Changing a minibinder against a Bacteroidota acyl carrier protein

The surface that the binder covered on this acyl carrier protein from Bacteroidota centred on one helix, where exposed hydrophobic side chains lay among small polar ones, with acidic residues and loops around the edges. The binder was an 80-residue helical protein that laid its first two helices against this face. Every structure and every effect on binding described here came from computational prediction, and none was measured.

Target sequence: MESFLEKIKEALEIEDRDISMNDSFKDYDEWDSLNRLSLIVMIDEEYGVQIAEDKMNTCVSLMDLYEEIQKMK

Starting binder sequence: GSEEFDVGDIEDALEYIFSEIQELREGLGEGEDAKIERYRRQLEKLRDLLRRLKNNPRIREKARPIIEYYEKRVEELLSQ

Predicted starting complex, target first:
């Protein structure tokens, strides 16, 4: 989980704060279409799963996203 | 699960992303250095993602020409 948060920060280029698994990541100021793609690419590279767009759309928190990734591994 | 990047999805995503970045360019006036830096940073980030996608062993071969097209477009814009 902690490694996941660091990879999220890297993908979204969040440098000025800590983030939490309970955050609603689509509410981040950094959230846009480019960073959505950045996240999809990172997840494939780090976890070997290609999360579908409609599945990511249903995730609210980073914990939701993490749990979905673990189900797909 | 079937998790290969779908050709239609990636083309639509890249078209949308590129269009958003180009809108940043259209809003720029002369002397707006911070906004010009944001535009170039967004292009550099897209270039990085395109190279990572191009080198991804799980990418569908039909998606490769689309990725290469946008990579060329981004590189041309950054060379200006």
């Amino acid at each position: 989980m902690e490694s996941f948060l660091e990879k999220i920060k890297e993908a979204l280029e969040i440098e000025d704060r800590d983030i939490s698994m309970n955050d609603s990541f689509k509410d981040y100021d950094e959230w846009d279409s480019l960073n959505r793609l950045s996240l999809i690419v990172m997840i494939d590279e780090e976890y070997g799963v290609q999360i579908a767009e409609d599945k990511m759309n249903t995730c609210v928190s980073l914990m939701d996203l993490y749990e979905e990734i673990q189900k797909m591994k | 699960g079937s998790e290969e990047f779908d050709v239609g999805d990636i083309e639509d995503a890249l078209e949308y992303i590129f269009s958003e970045i180009q809108e940043l360019r259209e809003g720029l006036g002369e002397g707006e250095d911070a906004k010009i830096e944001r535009y170039r940073r967004q292009l550099e980030k897209l270039r990085d993602l395109l190279r990572r996608l191009k080198n991804n062993p799980r990418i569908r071969e039909k998606a490769r020409p689309i990725i290469e097209y946008y990579e060329k477009r981004v590189e041309e814009l950054l060379s200006q």

The target helix ran from S33 to E45. A script chose the changes, and each variant was built on the best design so far, the baseline, and compared with it.

The first variant combined E4K, Q42K and E61P. E4, in the binder's N-terminal loop, had grazed target Q50, Q42 on helix 2 had rested on target L34, and E61 on helix 3 had no lasting contact. This binder was predicted to engage the target more tightly than the starting design, and it became the baseline. K42 stayed against L34 and added a salt bridge to target D32, while K4 and P61 made no stable contact. The bridge, or simply less negative charge facing an acidic protein, may have helped, but no change was tested alone.

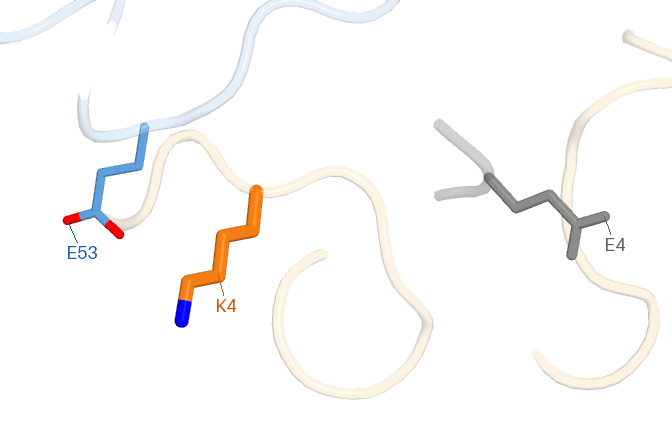
E4K near target E53, with the old side chain in gray, the new one in orange and the target's residues in blue. Throughout, dashed lines are the polar contacts of just the one model drawn; the text goes by what most predictions agree on, which may be fewer bonds.

K4D and I36L altered two binder residues, in the N-terminal loop and helix 2, that had no firm hold on the target. Predicted affinity stayed about level, and the baseline was kept. D4 only brushed target Q50 and L36 remained out of contact, so the charge at position 4 appeared to matter little.

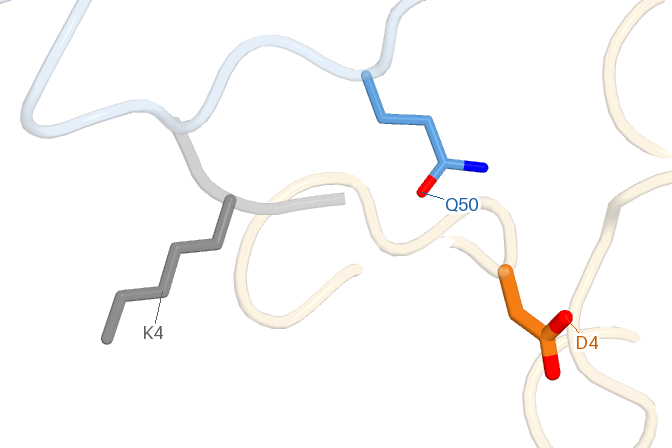
K4D beside target Q50.

I17R, I21V and L49Y came next. On helix 1, I17 had lain against target S33, L34 and L37, and I21 had just reached L34; on helix 2, L49 had covered target L37, S38 and V41. Predicted affinity was severely compromised. The model could not place this binder reliably, leaving no contacts to interpret. A charge and a bulky ring plausibly both fitted poorly on a patch previously met by aliphatic side chains.

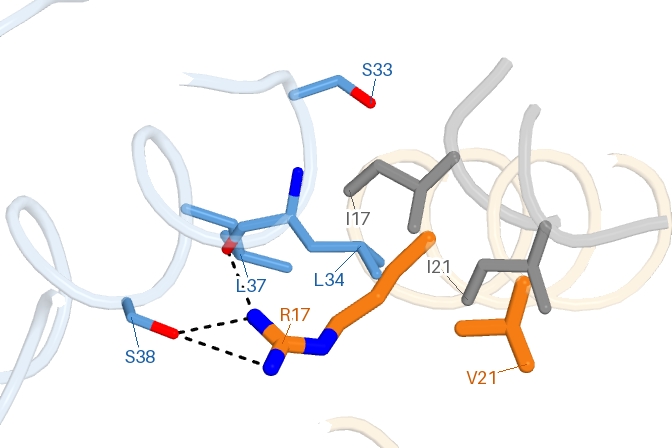
I17R and I21V with target S33, L34, L37 and S38.

K42I and L46W changed two helix 2 residues that had leaned on target L34, with K42 also bridging to target D32. The computed effect on binding was a large reduction. I42 lost the bridge and hardly reached L34, although W46 still lay against it and binder L49 now did too. The missing charge pair or crowding by tryptophan could have been responsible.

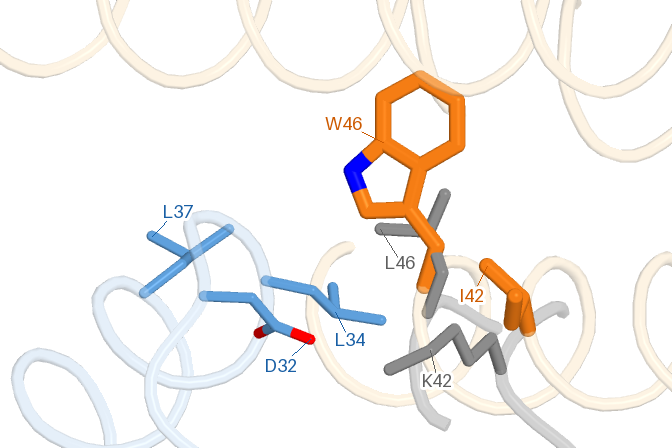
L46W and K42I with target D32, L34 and L37.

Y16D and L49T replaced the helix 1 tyrosine lying on target S33 and the leucine spanning target L37, S38 and V41. The variant's predicted affinity decreased. D16 scarcely met S33, and T49 kept L37 and hydrogen-bonded to S38 but let go of V41. Binder E20 settled against S33, close to the like charge of target D32, and binder K45 lost its salt bridge to target E13. The new hydrogen bond apparently did not repay these losses.

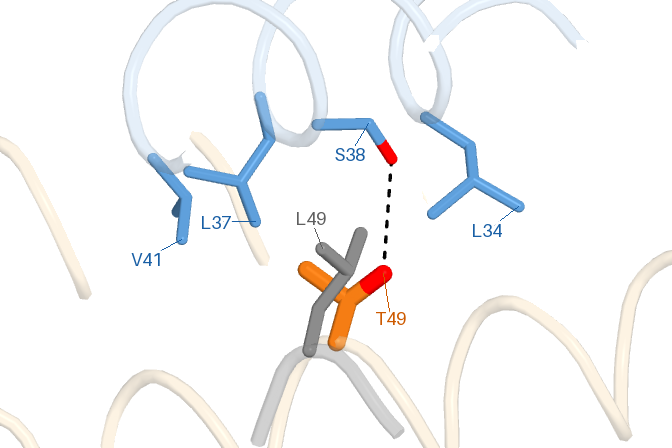
L49T with target L34, L37, S38 and V41.

E20F, R41Q and R58Q altered three polar contacts. E20 on helix 1 had hydrogen-bonded to target S33, R41 on helix 2 had paired with target E13, and R58, in the loop after helix 2, had held both the side chain and backbone of target D44. Put simply, the binder was expected to stick far less tightly. No dependable docking emerged. Glutamine cannot form a salt bridge and phenylalanine cannot replace a hydrogen bond to serine, so the binder may have lost too much of what oriented it.

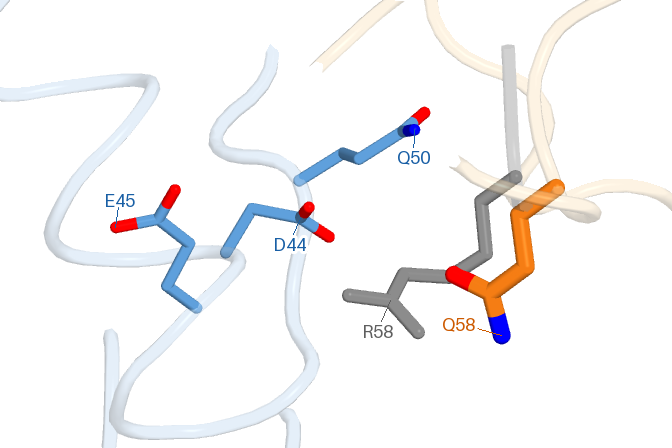
R58Q, superposed on the baseline complex, with target D44, E45 and Q50.

I17L and R58E changed the isoleucine over target S33, L34 and L37 and the arginine paired with target D44. The binder bearing them was modelled to engage the target much less tightly than the baseline, and its position was uncertain. Putting a carboxylate opposite D44 seemed the likelier cause, though the subtler change of shape at position 17 could not be cleared.

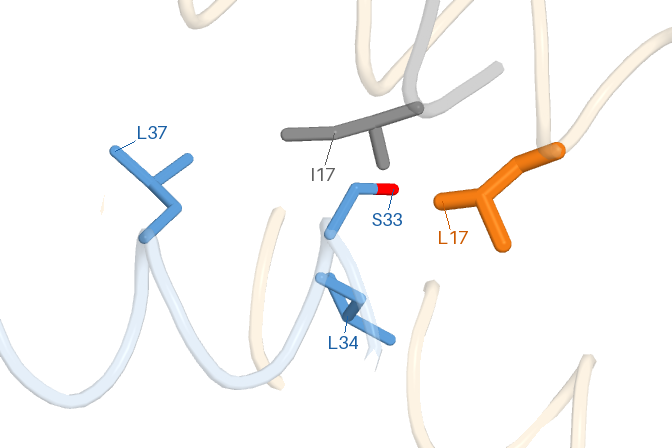
I17L, superposed on the baseline complex, with target S33, L34 and L37.

L49F and R58A took the leucine from target L37, S38 and V41 and the arginine from target D44. Predicted affinity sank far below the baseline. The binder docked differently, with F49 on target I40, V41 and D44, and A58 out of contact. Perhaps the ring fitted the leucine's site badly, and without the arginine there was less to hold the original register.

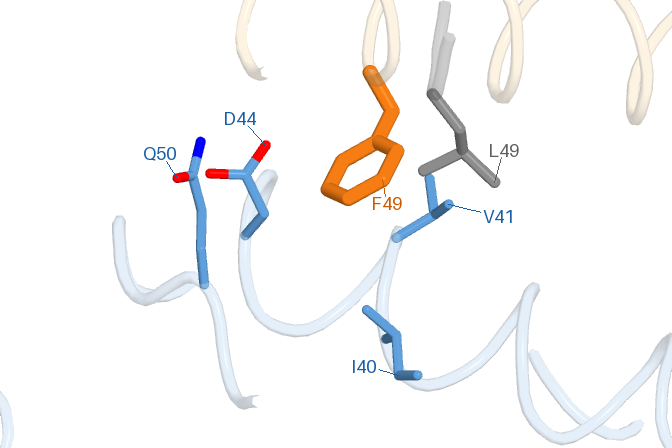
L49F in the variant's pose, with target I40, V41, D44 and Q50.

F5L, E20A and R41H were spread across the interface. F5, in the N-terminal loop, had sat on target I40 and Q50, E20 had bonded to target S33, and R41 had bridged to target E13. Computed affinity was badly compromised. L5 only skimmed Q50, A20 lost contact, and H41 lay against E13 with a hydrogen bond instead. The binder shifted, pulling its Y16 and I17 off S33 and I17 off target L34, and bringing its D12 near the like-charged target E53. Helix 1 may have needed E20 as a tether.

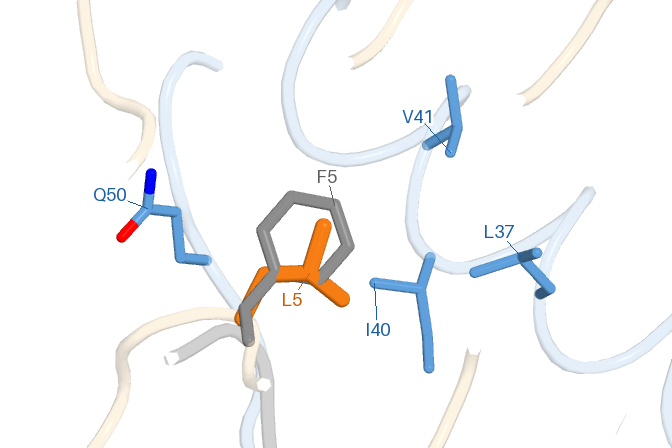
F5L with target L37, I40, V41 and Q50.

G1W and K45M changed the binder's free N-terminal residue and a well-connected lysine on helix 2. K45 had lain against target E13 and L34, forming a salt bridge with E13 and hydrogen bonds to N35 and the backbone of A11. The predicted effect on binding was a reduction. M45 kept the packing but none of the polar bonds, which probably outweighed new contacts from W1 to target I40, V41 and D44 and from K4 to target A52. Binder R52 also left target V41, and binder E20 approached target D32.

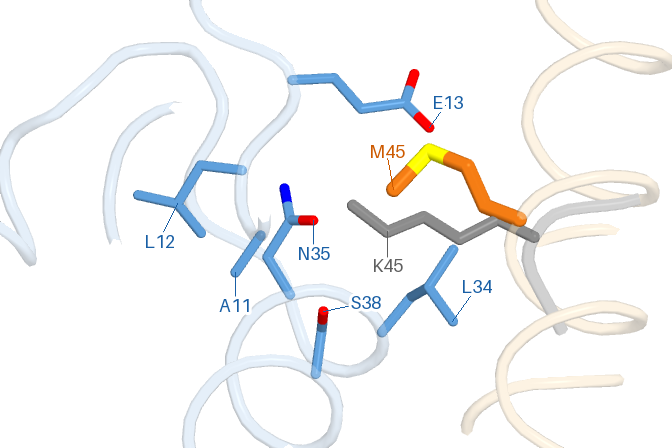
K45M with target A11, L12, E13, L34, N35 and S38.

E20S and L49F replaced the hydrogen-bond partner of target S33 and the leucine over target L37, S38 and V41. Predicted affinity decreased sharply, and no convincing arrangement was found. Serine was presumably too short to stand in for glutamate, and phenylalanine at 49 may have been awkward even with binder R58 present.

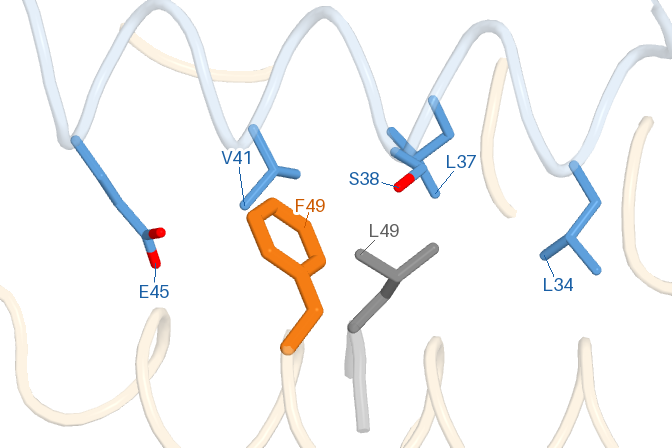
L49F, superposed on the baseline complex, with target L34, L37, S38, V41 and E45.

In the variant with E3H, F5M and I17W, loop residue E3 had been free, F5 had touched target I40 and Q50, and I17 had covered target S33, L34 and L37. The changes were predicted to make the binder stick much less tightly. H3 grazed Q50, and M5 lay on target D44 and Q50 with a backbone hydrogen bond to the latter. W17 retained S33 and L34 but missed L37, suggesting that more bulk did not give a better fit.

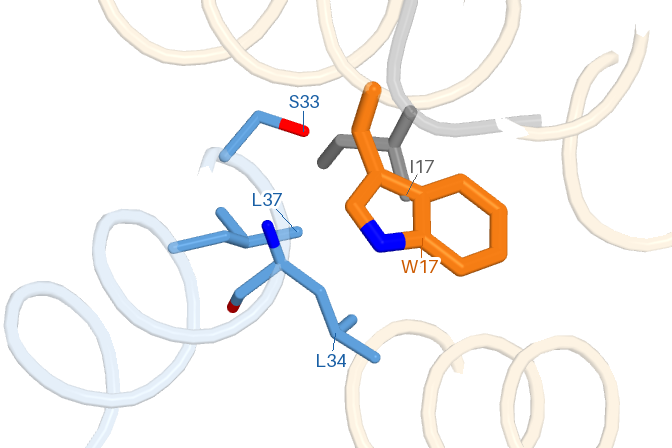
I17W with target S33, L34 and L37.

E3N and D9E altered acidic residues in the N-terminal loop and helix 1, neither in sustained contact with the target. This binder was predicted to engage the target more tightly, and it became the new baseline. N3 lightly touched target G48 and Q50. E9 lay against target A52 and E53 and hydrogen-bonded to the E53 backbone, despite the nearby like charge, while binder R58 gained packing on target D44. Glutamate's extra methylene probably extended the interface, though removing the charge at position 3 may also have helped.

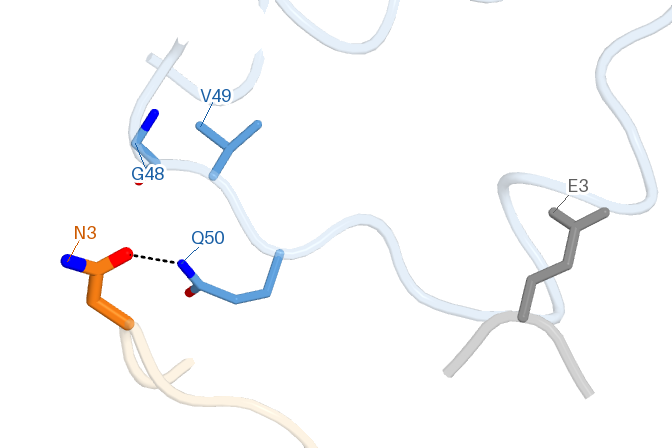
E3N with target G48, V49 and Q50.

K45R, L49V and R52N all lay on helix 2. K45 had engaged target A11, E13, L34 and N35, L49 had covered target L37, S38 and V41, and R52 had rested on V41 while bridging to target E45. Predicted affinity fell far below the new baseline. R45 preserved the lysine's contacts and added a hydrogen bond to S38, but V49 reached only L37, and N52 merely hydrogen-bonded to E45. Uncovering V41 and losing the salt bridge seemed the likeliest causes.

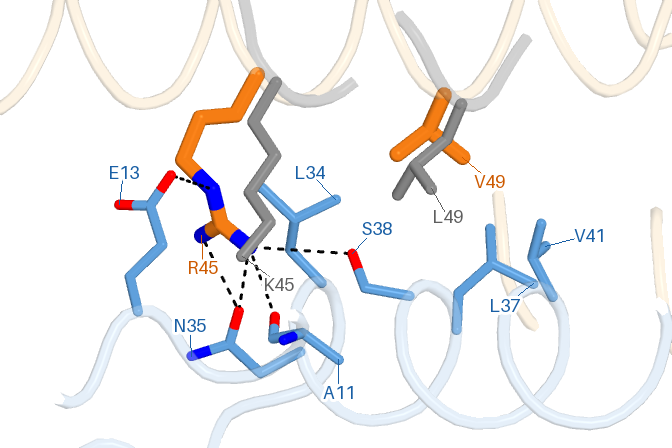
K45R and L49V with target A11, E13, L34, N35, L37, S38 and V41.

G1S, S2N and A13Q involved peripheral binder residues, of which only S2 had brushed the target, at Q50. Modelled affinity was essentially unaltered, and the baseline stayed. S1 remained free, N2 still grazed Q50, and Q13 on helix 1 just reached target R36, L37 and I40, apparently too lightly to matter.

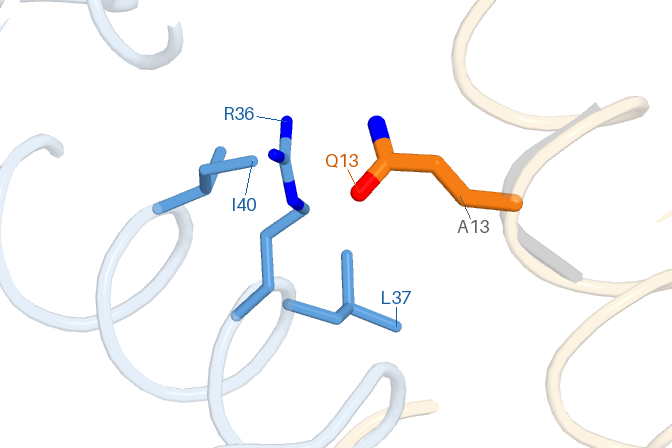
A13Q with target R36, L37 and I40.

F5S, L49M and R52F followed. In this baseline F5 had rested on target D44 and Q50, L49 on target L37, S38 and V41, and R52 on V41, with its bridge to target E45. The predicted effect was a large reduction in binding. M49 kept the leucine's contacts and added target L34, while F52 lay on V41 and E45 without a charge to pair. S5 lost contact, binder K4 lost a backbone hydrogen bond to Q50, and binder R58 no longer packed against D44. Losses at that edge looked more telling than the methionine.

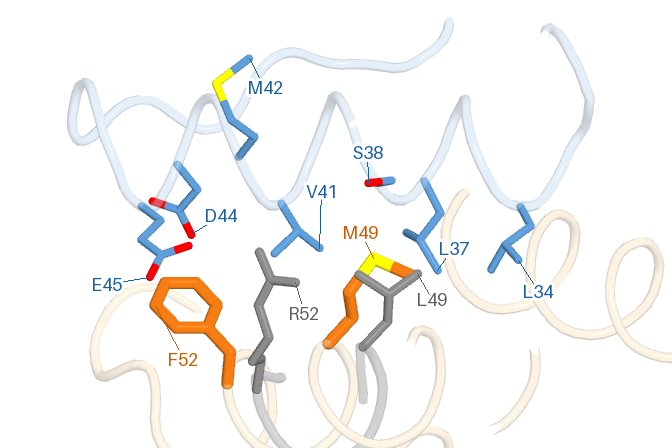
L49M and R52F with target L34, L37, S38, V41, M42, D44 and E45.

E9D and L49E shortened the glutamate lying on target A52 and E53 and put a charge where leucine had met target L37, S38 and V41. Computed affinity decreased greatly. D9 retained only its unfavorable proximity to E53, and E49 contacted and hydrogen-bonded to S38 but abandoned L37 and V41. Binder K42 and R58 also lost their packing on target L34 and D44, respectively. A carboxylate was probably a poor cover for this hydrophobic patch.

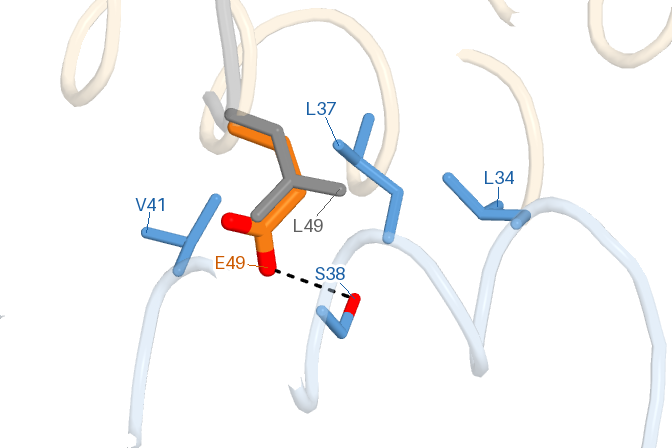
L49E with target L34, L37, S38 and V41.

F5L and R52M replaced the ring on target D44 and Q50 and the arginine spanning target V41 and E45. This binder was expected to stick less tightly. L5 lay on target I40 and Q50 and took over the backbone hydrogen bond to Q50 from binder K4, while binder R58 traded packing on D44 for a bond to its backbone. M52 still touched V41 and E45 but could not form a salt bridge, a loss shared by every replacement at 52 and a plausible cause.

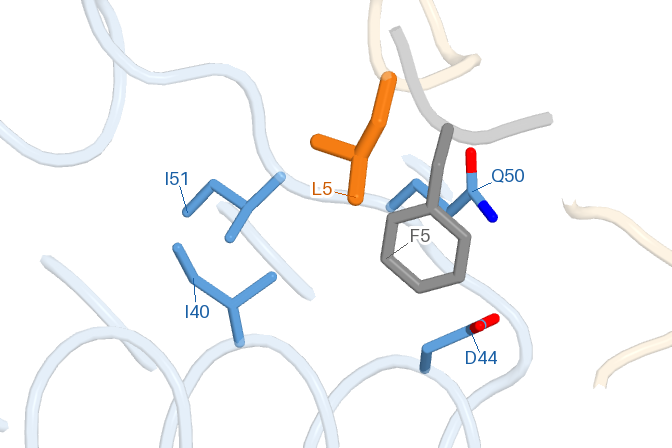
F5L with target I40, D44, Q50 and I51.

S2D, E20N and L53E changed a serine grazing target Q50, the glutamate bonded to target S33, and a helix 2 leucine resting on target V41. The binder was predicted to engage the target far less tightly and could not be placed with confidence. The new glutamate would have faced V41 close to the acidic target D44, probably an unfavorable setting, and asparagine may not have reached S33.

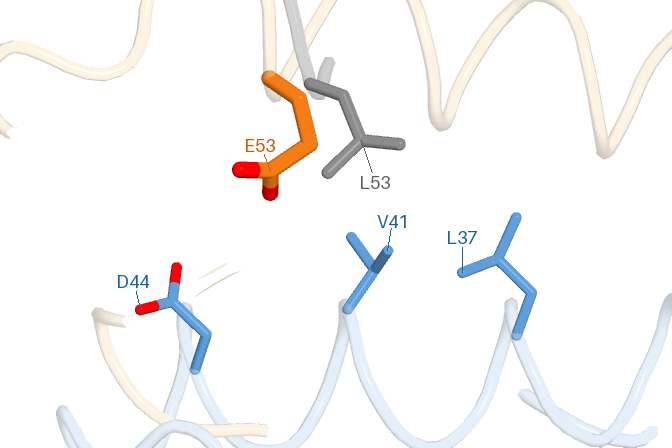
L53E, superposed on the baseline complex, with target L37, V41 and D44.

The best design overall carried E3N, E4K, D9E, Q42K and E61P. Its interface was modelled confidently, and its predicted binding was far better than that of the starting design.

Final binder sequence: GSNKFDVGEIEDALEYIFSEIQELREGLGEGEDAKIERYRRKLEKLRDLLRRLKNNPRIRPKARPIIEYYEKRVEELLSQ

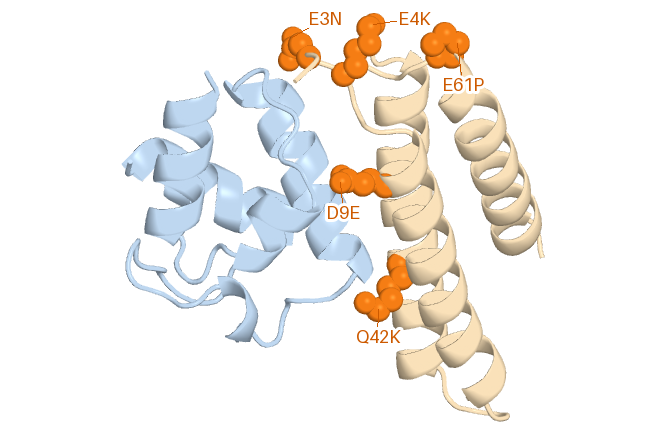
The whole final complex, with the target in pale blue, the binder in pale orange and side chains that differ from the start as orange spheres.

Because changes always came in groups, the preference at any single position remained an inference. The predictions favored an aliphatic centre, with binder I17, L46, L49 and L53 covering target L34, L37 and V41. Around it they favored long basic side chains: K42 for target D32, K45 for target E13, N35 and the A11 backbone, R52 for target E45, and R58 for target D44, which binder N56 also hydrogen-bonded. They also favored keeping binder Y16 and E20 on target S33 and an aromatic F5 by target Q50, with glutamate at position 9 to reach target A52 and E53.

What the predictions disfavored was charge or large rings in the hydrophobic centre, shorter side chains at binder positions 20 and 49, and neutral or acidic replacements for the basic rim. The gains came from changes around the edge that left the central residues in place.